# Reading an antibody interface on a DUF6877 protein

The target is a DUF6877 domain-containing protein from Companilactobacillus, and the binder is an antibody Fv.

Target sequence: MNLNNDPIERLLEISDRLPITVLADIKSRMGDWMLSGGKKDDSYMWQQVKFAENWLIFNGGNSNEED

Starting design: VH: QVQLPESGPRLVKPSETLSLTCSVSGESIISIKSIWTWIRQHPGKGLEWIGNILFVIFANYSPSLKTRLTISIDTSKNQFYLRLNSATAADTAVYYCARIRFERRGKVLINLGLDVWGQGTTVTVSS VL: DIVMTQSPLSLPVTPGEPASISCRSSQSLLLSDGKNYLDWYLQKPGQSPQLLIYLASNRFSGVPDRFSGSGSGTYFTLKISRVEAEDVGVYYCMQILFPPLTFGQGTKVEIK

Predicted complex (target, then binder):
Amino acid sequence: MNLNNDPIERLLEISDRLPITVLADIKSRMGDWMLSGGKKDDSYMWQQVKFAENWLIFNGGNSNEED
Amino acid sequence: QVQLPESGPRLVKPSETLSLTCSVSGESIISIKSIWTWIRQHPGKGLEWIGNILFVIFANYSPSLKTRLTISIDTSKNQFYLRLNSATAADTAVYYCARIRFERRGKVLINLGLDVWGQGTTVTVSS
Amino acid sequence: DIVMTQSPLSLPVTPGEPASISCRSSQSLLLSDGKNYLDWYLQKPGQSPQLLIYLASNRFSGVPDRFSGSGSGTYFTLKISRVEAEDVGVYYCMQILFPPLTFGQGTKVEIK
Repeated sequence: MNLNNDPIERLLEISDRLPITVLADIKSRMGDWMLSGGKKDDSYMWQQVKFAENWLIFNGGNSNEED
Repeated sequence: QVQLPESGPRLVKPSETLSLTCSVSGESIISIKSIWTWIRQHPGKGLEWIGNILFVIFANYSPSLKTRLTISIDTSKNQFYLRLNSATAADTAVYYCARIRFERRGKVLINLGLDVWGQGTTVTVSS
Repeated sequence: DIVMTQSPLSLPVTPGEPASISCRSSQSLLLSDGKNYLDWYLQKPGQSPQLLIYLASNRFSGVPDRFSGSGSGTYFTLKISRVEAEDVGVYYCMQILFPPLTFGQGTKVEIK
């Protein structure tokens, strides 16, 4: 069981399968959140992880062998 | 004007750690529009991407170097770093820091590529 | 990993004549946003690389209009309409779509 309660750690696990431009967009949103006082484990951070995971589901099946 | 001078030891002994610093001037290293990057060039060879650091939080590493490689950032010094453990002669190269730049044009994020490069620093790994 | 293959690897040129360099990628560089994530760089002798073309066809600021990029998907071309002596050096294509970011082998352009 991969129980991961850190959104940033989860993003790192899949980051090699994402386009640099998608990573840049996520970085911008996560960075703005934390620089404005948000916490690294807030639901907004998990929403960015979900965006990344959804991107892989709909666009990224060809980049890596791992799911 | 943004500048990215590299610094660090020019000679590294085999099995030791290769450590380099990129000092960023003219831009905050926490800028959301930039991804900070290390690239190297072996003698007489082409360019090889080593890795990125996207924020203080996560990095992408070249798979061939990943087990020996750390890229990190110090926001108070406006610097980012390359650490390559267990150096071998195969790590002899010119090392560049560079940035991947993004510009927002309306709703569109434009990737401008590696628009600023440092001058490069030569590292020799030799016994 | 996306493999980038340049042709030719060596390109002797006469000033005033056109030059063309091709770059092929092992995977499509066209993303769902309609853009091709392919850059061109020039490394002049003794210098750091410099950006010429981003997103396959856009000239970077300050790049002369004799340079043009074209192509889509897996095949891209850099053209120099009239080569000048200052254009000598090694030209690299690079995919900036997925890590690991990868360069072509380089094309050495020199005056013959």

Residues are numbered sequentially along each chain, not by an antibody convention. All structures and binding effects here are computed estimates that only experiments could confirm.

The starting design sits on a largely helical surface. Its heavy chain covers target L11, L12, S15, L23, A24, K27, S28 and G31, and makes backbone hydrogen bonds to K27. Its light chain lies over target R17 through T21 and reaches W55. Each variant is built on the current lead, initially this design, and compared with it.

## 1. Heavy-chain L54R with light-chain L97F

Heavy-chain L54, in CDR-H2, packs on target L23 and K27 and makes a backbone hydrogen bond to K27. Light-chain L97, in CDR-L3, rests on target P19 and bonds backbone to backbone with I20. What happens when they become arginine and phenylalanine?

Result: The pair is predicted to impair binding severely, and the starting design stays. No reliable pose emerges. Added charge or bulk may disrupt the fit, but this variant cannot separate the two swaps.

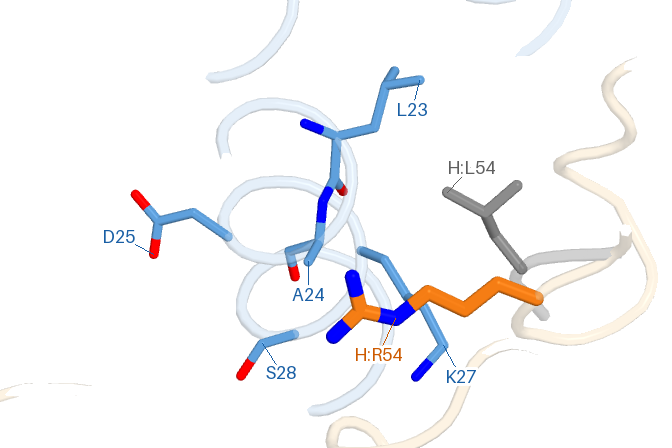
Heavy-chain L54R, laid onto the earlier pose near target L23, A24, D25, K27 and S28, with the old side chain gray, the new one orange and target residues blue. Only one of the repeated predictions is pictured each time, with dashes for its possible hydrogen bonds; the text follows the consensus of the predictions, so the two can differ.

## 2. Heavy-chain S34A

In CDR-H1, S34 makes a backbone hydrogen bond to target K27. Does removing its hydroxyl matter?

Result: Predicted binding is essentially unchanged, and the swap is not kept. Alanine retains the bond, which probably needs no particular contribution from the hydroxyl. Elsewhere, heavy-chain R104 gains contacts with target D25 and S28, while heavy-chain N60 loses its bond to target S15.

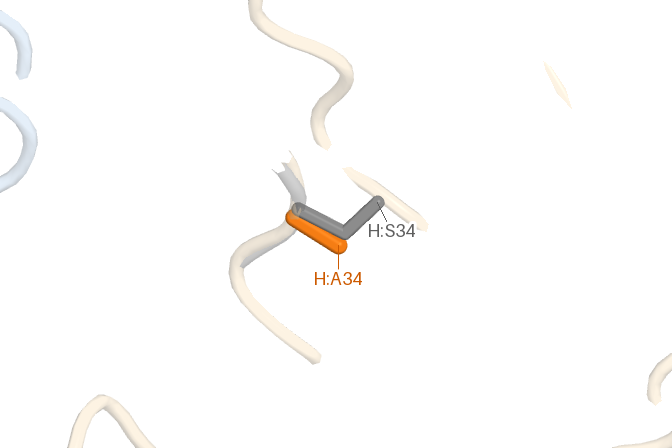
Heavy-chain S34A, with no target residue close enough to be drawn.

## 3. Heavy-chain N60Q

N60, in CDR-H2, hydrogen-bonds to target S15. What does a longer amide side chain do?

Result: This swap is predicted to improve binding and enters the current lead. Glutamine only brushes target S15, D16, I20 and L23. Heavy-chain R104 gains a salt bridge with target D25 and a hydrogen bond to S28, though it nears the like-charged R29. That bridge and bond also appeared with S34A, so the contacts do not clearly explain the gain.

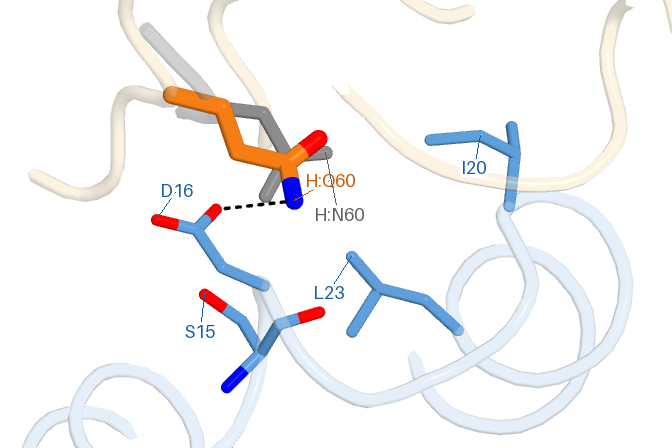
Heavy-chain N60Q beside target S15, D16, I20 and L23.

## 4. Light-chain F98L

F98, in CDR-L3, lies against target R17, L18 and P19. Can leucine stand in for the ring?

Result: The prediction hardly moves, so F98 stays. Leucine loses target R17 but still covers L18 and P19, suggesting that a smaller hydrophobic side chain is enough.

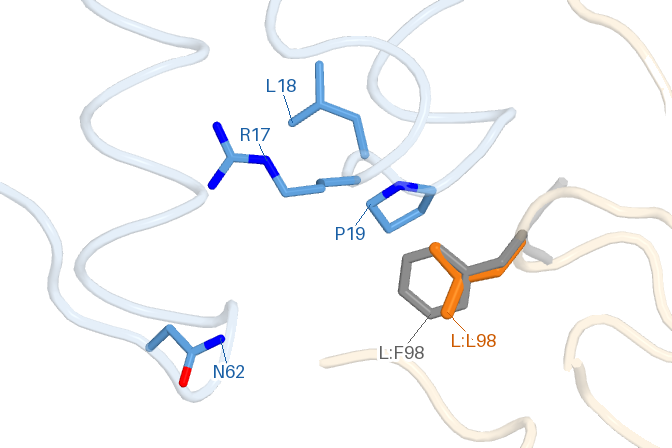
Light-chain F98L with target R17, L18, P19 and N62.

## 5. Light-chain Y37G

Y37, in CDR-L1, packs against target T21. What follows from removing its side chain?

Result: Glycine is predicted to impair binding and is dropped. It makes no lasting target contact, and heavy-chain L54 and F58 lose some packing too. The ring may both cover target T21 and steady the wider interface.

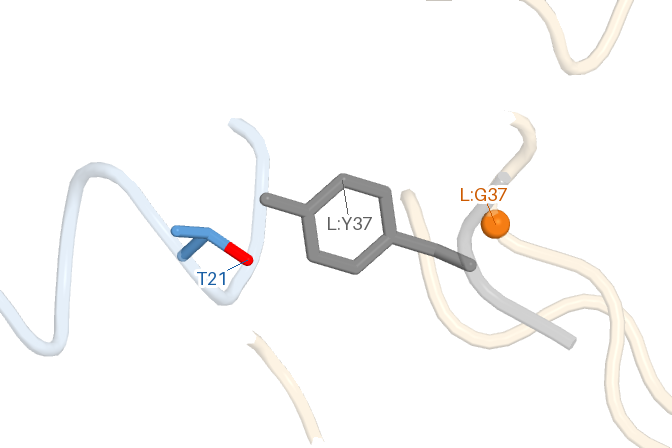
Light-chain Y37G next to target T21.

## 6. Light-chain P99R

P99, in CDR-L3, touches target D16 and I20. How does a positive charge fare here?

Result: No real change in binding is predicted, and proline remains. Arginine forms a salt bridge with target D16 but gives up I20. The new charge pairing may simply offset the lost hydrophobic contact.

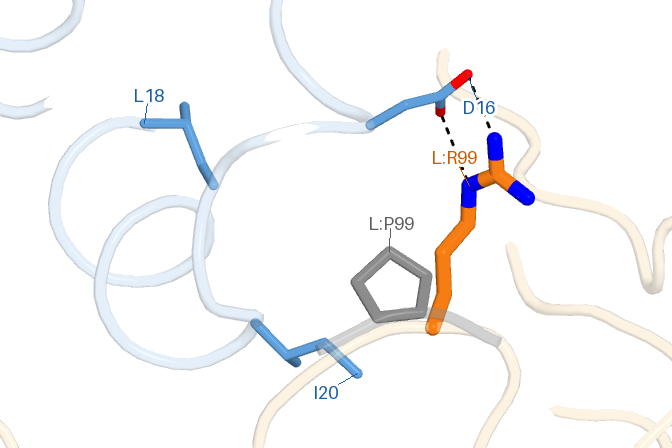
Light-chain P99R near target D16, L18 and I20.

## 7. Light-chain F98D

F98 covers target R17, L18 and P19. What if it becomes a short, acidic aspartate?

Result: The swap is predicted to impair binding and is set aside. Aspartate only grazes target L18 and P19 and forms no salt bridge with R17. Since leucine was tolerated, this position appears to need nonpolar surface.

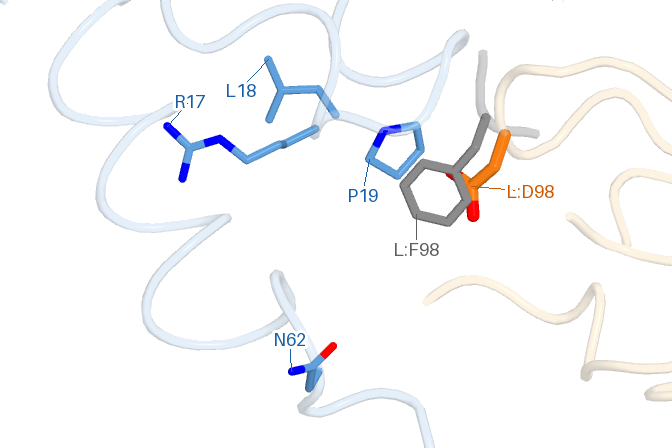
Light-chain F98D with target R17, L18, P19 and N62.

## 8. Light-chain Y37L

Y37 still rests on target T21. How does a branched hydrophobic side chain compare?

Result: Leucine is predicted to impair binding, so tyrosine stays. It scarcely reaches target T21, and heavy-chain N111 loses a hydrogen bond to that same residue. Hydrophobicity alone seems insufficient without the ring's reach and flat shape.

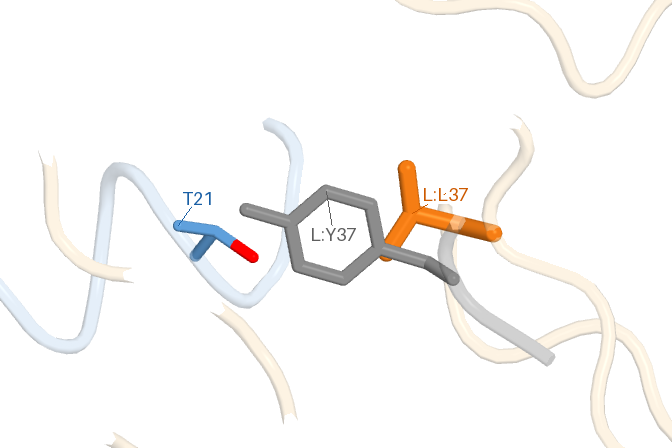
Light-chain Y37L next to target T21.

## 9. Light-chain L31F

L31, in CDR-L1, sits against target P19. What is the effect of a larger, aromatic residue?

Result: Phenylalanine is predicted to impair binding sharply and is not adopted. The complex has no dependable pose, so crowding by the rigid ring is only a possible explanation.

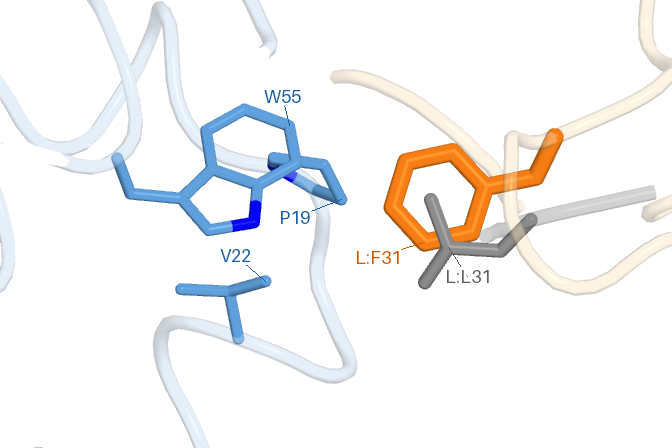
Light-chain L31F near target P19, V22 and W55.

## 10. Heavy-chain I30L

I30, in CDR-H1, has no consistent contact with the target. Does moving its branch point make a difference?

Result: Leucine is predicted to improve binding and joins the current lead. It has no consistent target contact in this variant either, while light-chain Q27 gains a hydrogen bond to target N64. The local contacts leave the gain unexplained, though a shift in loop shape is possible.

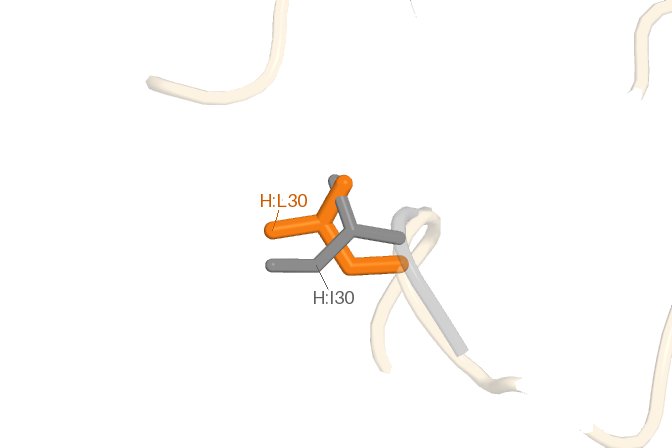
Heavy-chain I30L, with no target residue near enough to be shown.

## 11. Light-chain L31F with heavy-chain L30 in place

Light-chain L31 still packs on target P19. How does phenylalanine behave in the updated lead?

Result: Again it is predicted to impair binding, though less drastically, and leucine stays. The ring contacts target P19, T21 and W55, but light-chain Q27 loses target N64 and light-chain P99 loses target D16. The extra bulk may gain local contacts at the expense of the overall fit.

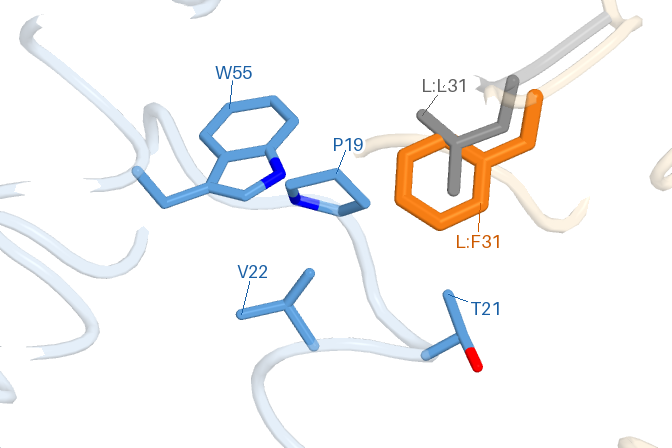
Light-chain L31F among target P19, T21, V22 and W55.

## 12. Heavy-chain N111I

N111, in CDR-H3, now only skims target I20 and T21. What does a nonpolar replacement do?

Result: Isoleucine is predicted to improve binding and is carried forward. It packs on target T21, whose methyl group plausibly suits a hydrophobic neighbour. Heavy-chain Q60 also gains a hydrogen bond to target S15, and heavy-chain I32 shifts from target S28 to D32. The light-chain bond to target N64 disappears, so it seems dispensable.

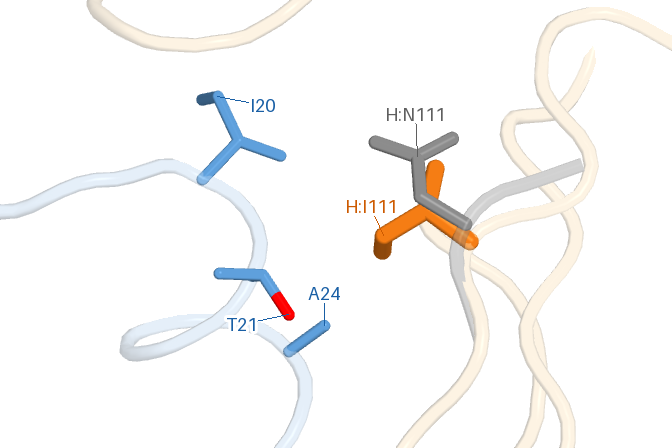
Heavy-chain N111I beside target I20, T21 and A24.

## 13. Heavy-chain I57D with F58L

In CDR-H2, I57 packs on target I8 and E9, and F58 on target I8, L11, L12 and S15. What comes of pairing a new negative charge with a smaller hydrophobic residue?

Result: Together the swaps are predicted to improve binding, and both enter the current lead. D57 keeps target I8 and forms a salt bridge with K40, despite lying near the like-charged D6. L58 still covers target I8, L11 and L12, while heavy-chain Q60 now bonds to target D16 and the S15 backbone. Charge pairing or easier packing could be responsible, but neither swap was tested alone.

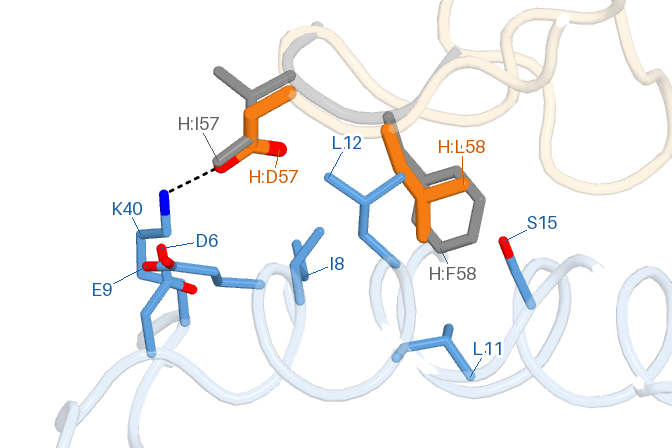
Heavy-chain I57D and F58L with target D6, I8, E9, L11, L12, S15 and K40.

## 14. Heavy-chain L54R

L54 packs on target L23 and K27, with a backbone hydrogen bond to K27. What does arginine do on its own?

Result: It is predicted to impair binding greatly and is discarded. Arginine touches target K27 and S28 and bonds to the A24 backbone, but leaves L23. The backbone bonds from heavy-chain positions 31, 34 and 54 to target K27 all vanish. A long cation probably fits poorly beside this lysine and leucine, which may also account for variant 1.

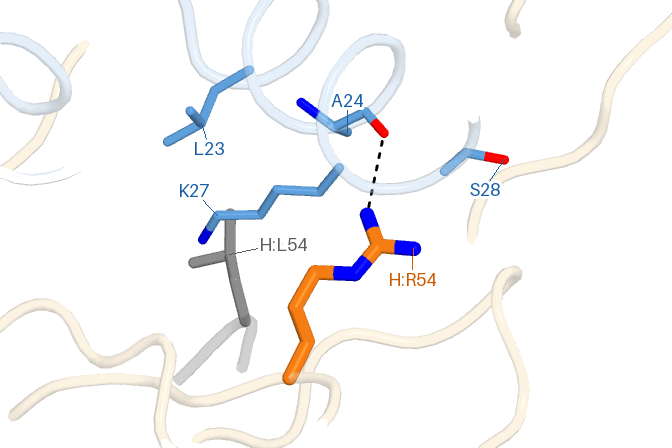
Heavy-chain L54R near target L23, A24, K27 and S28.

## 15. Light-chain Y37F

In the current lead, Y37 both packs on target T21 and hydrogen-bonds to it. How much does its hydroxyl count?

Result: Binding is predicted to stay about level, and tyrosine is retained. Phenylalanine loses the bond but keeps the packing. Alongside the glycine and leucine results, this points to the ring as the useful feature.

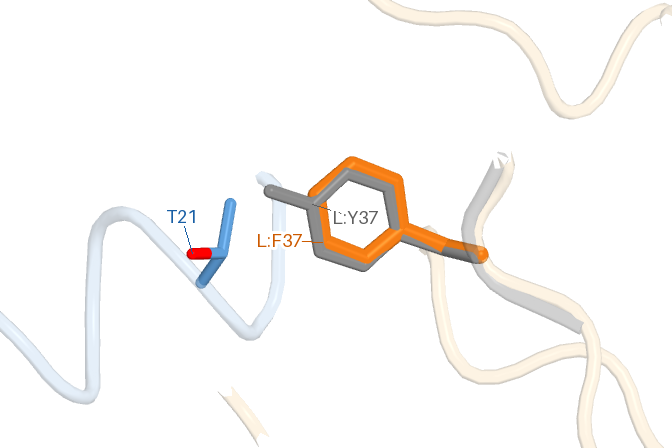
Light-chain Y37F next to target T21.

## The final design

Variant 13 is the best overall, with a confidently modelled interface and much better predicted binding than the start. It carries heavy-chain I30L, I57D, F58L, N60Q and N111I, with the light chain unchanged. In this final model, heavy-chain L30 reaches target L35.

Final design: VH: QVQLPESGPRLVKPSETLSLTCSVSGESILSIKSIWTWIRQHPGKGLEWIGNILFVDLAQYSPSLKTRLTISIDTSKNQFYLRLNSATAADTAVYYCARIRFERRGKVLIILGLDVWGQGTTVTVSS VL: DIVMTQSPLSLPVTPGEPASISCRSSQSLLLSDGKNYLDWYLQKPGQSPQLLIYLASNRFSGVPDRFSGSGSGTYFTLKISRVEAEDVGVYYCMQILFPPLTFGQGTKVEIK

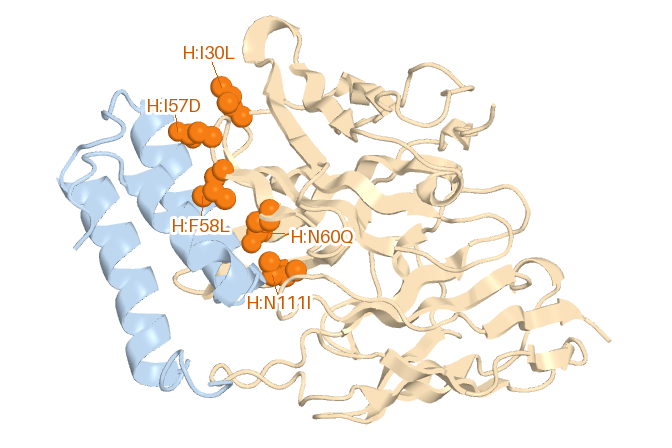
The final complex, with the target pale blue, the binder pale orange and side chains that differ from the start as orange spheres.

## What this target wants

Around target L23 and K27, the predictions favor leucine at heavy-chain 54, with the backbone bonds from heavy-chain 31, 34 and 54 intact. Around target L18 through T21, they favor leucine at light-chain 31, an aromatic ring at light-chain 37, and hydrophobic residues at light-chain 98 and heavy-chain 111.

Near target I8, L11, L12 and K40, heavy-chain D57 and L58 are favored as a pair. Glutamine is preferred at heavy-chain 60, facing target S15 and D16, and leucine at heavy-chain 30, though the reasons are less clear. Heavy-chain 34 tolerates alanine, and light-chain 99 tolerates arginine.

The predictions argue against arginine at heavy-chain 54, aspartate at light-chain 98, phenylalanine at light-chain 31, and loss of the ring at light-chain 37.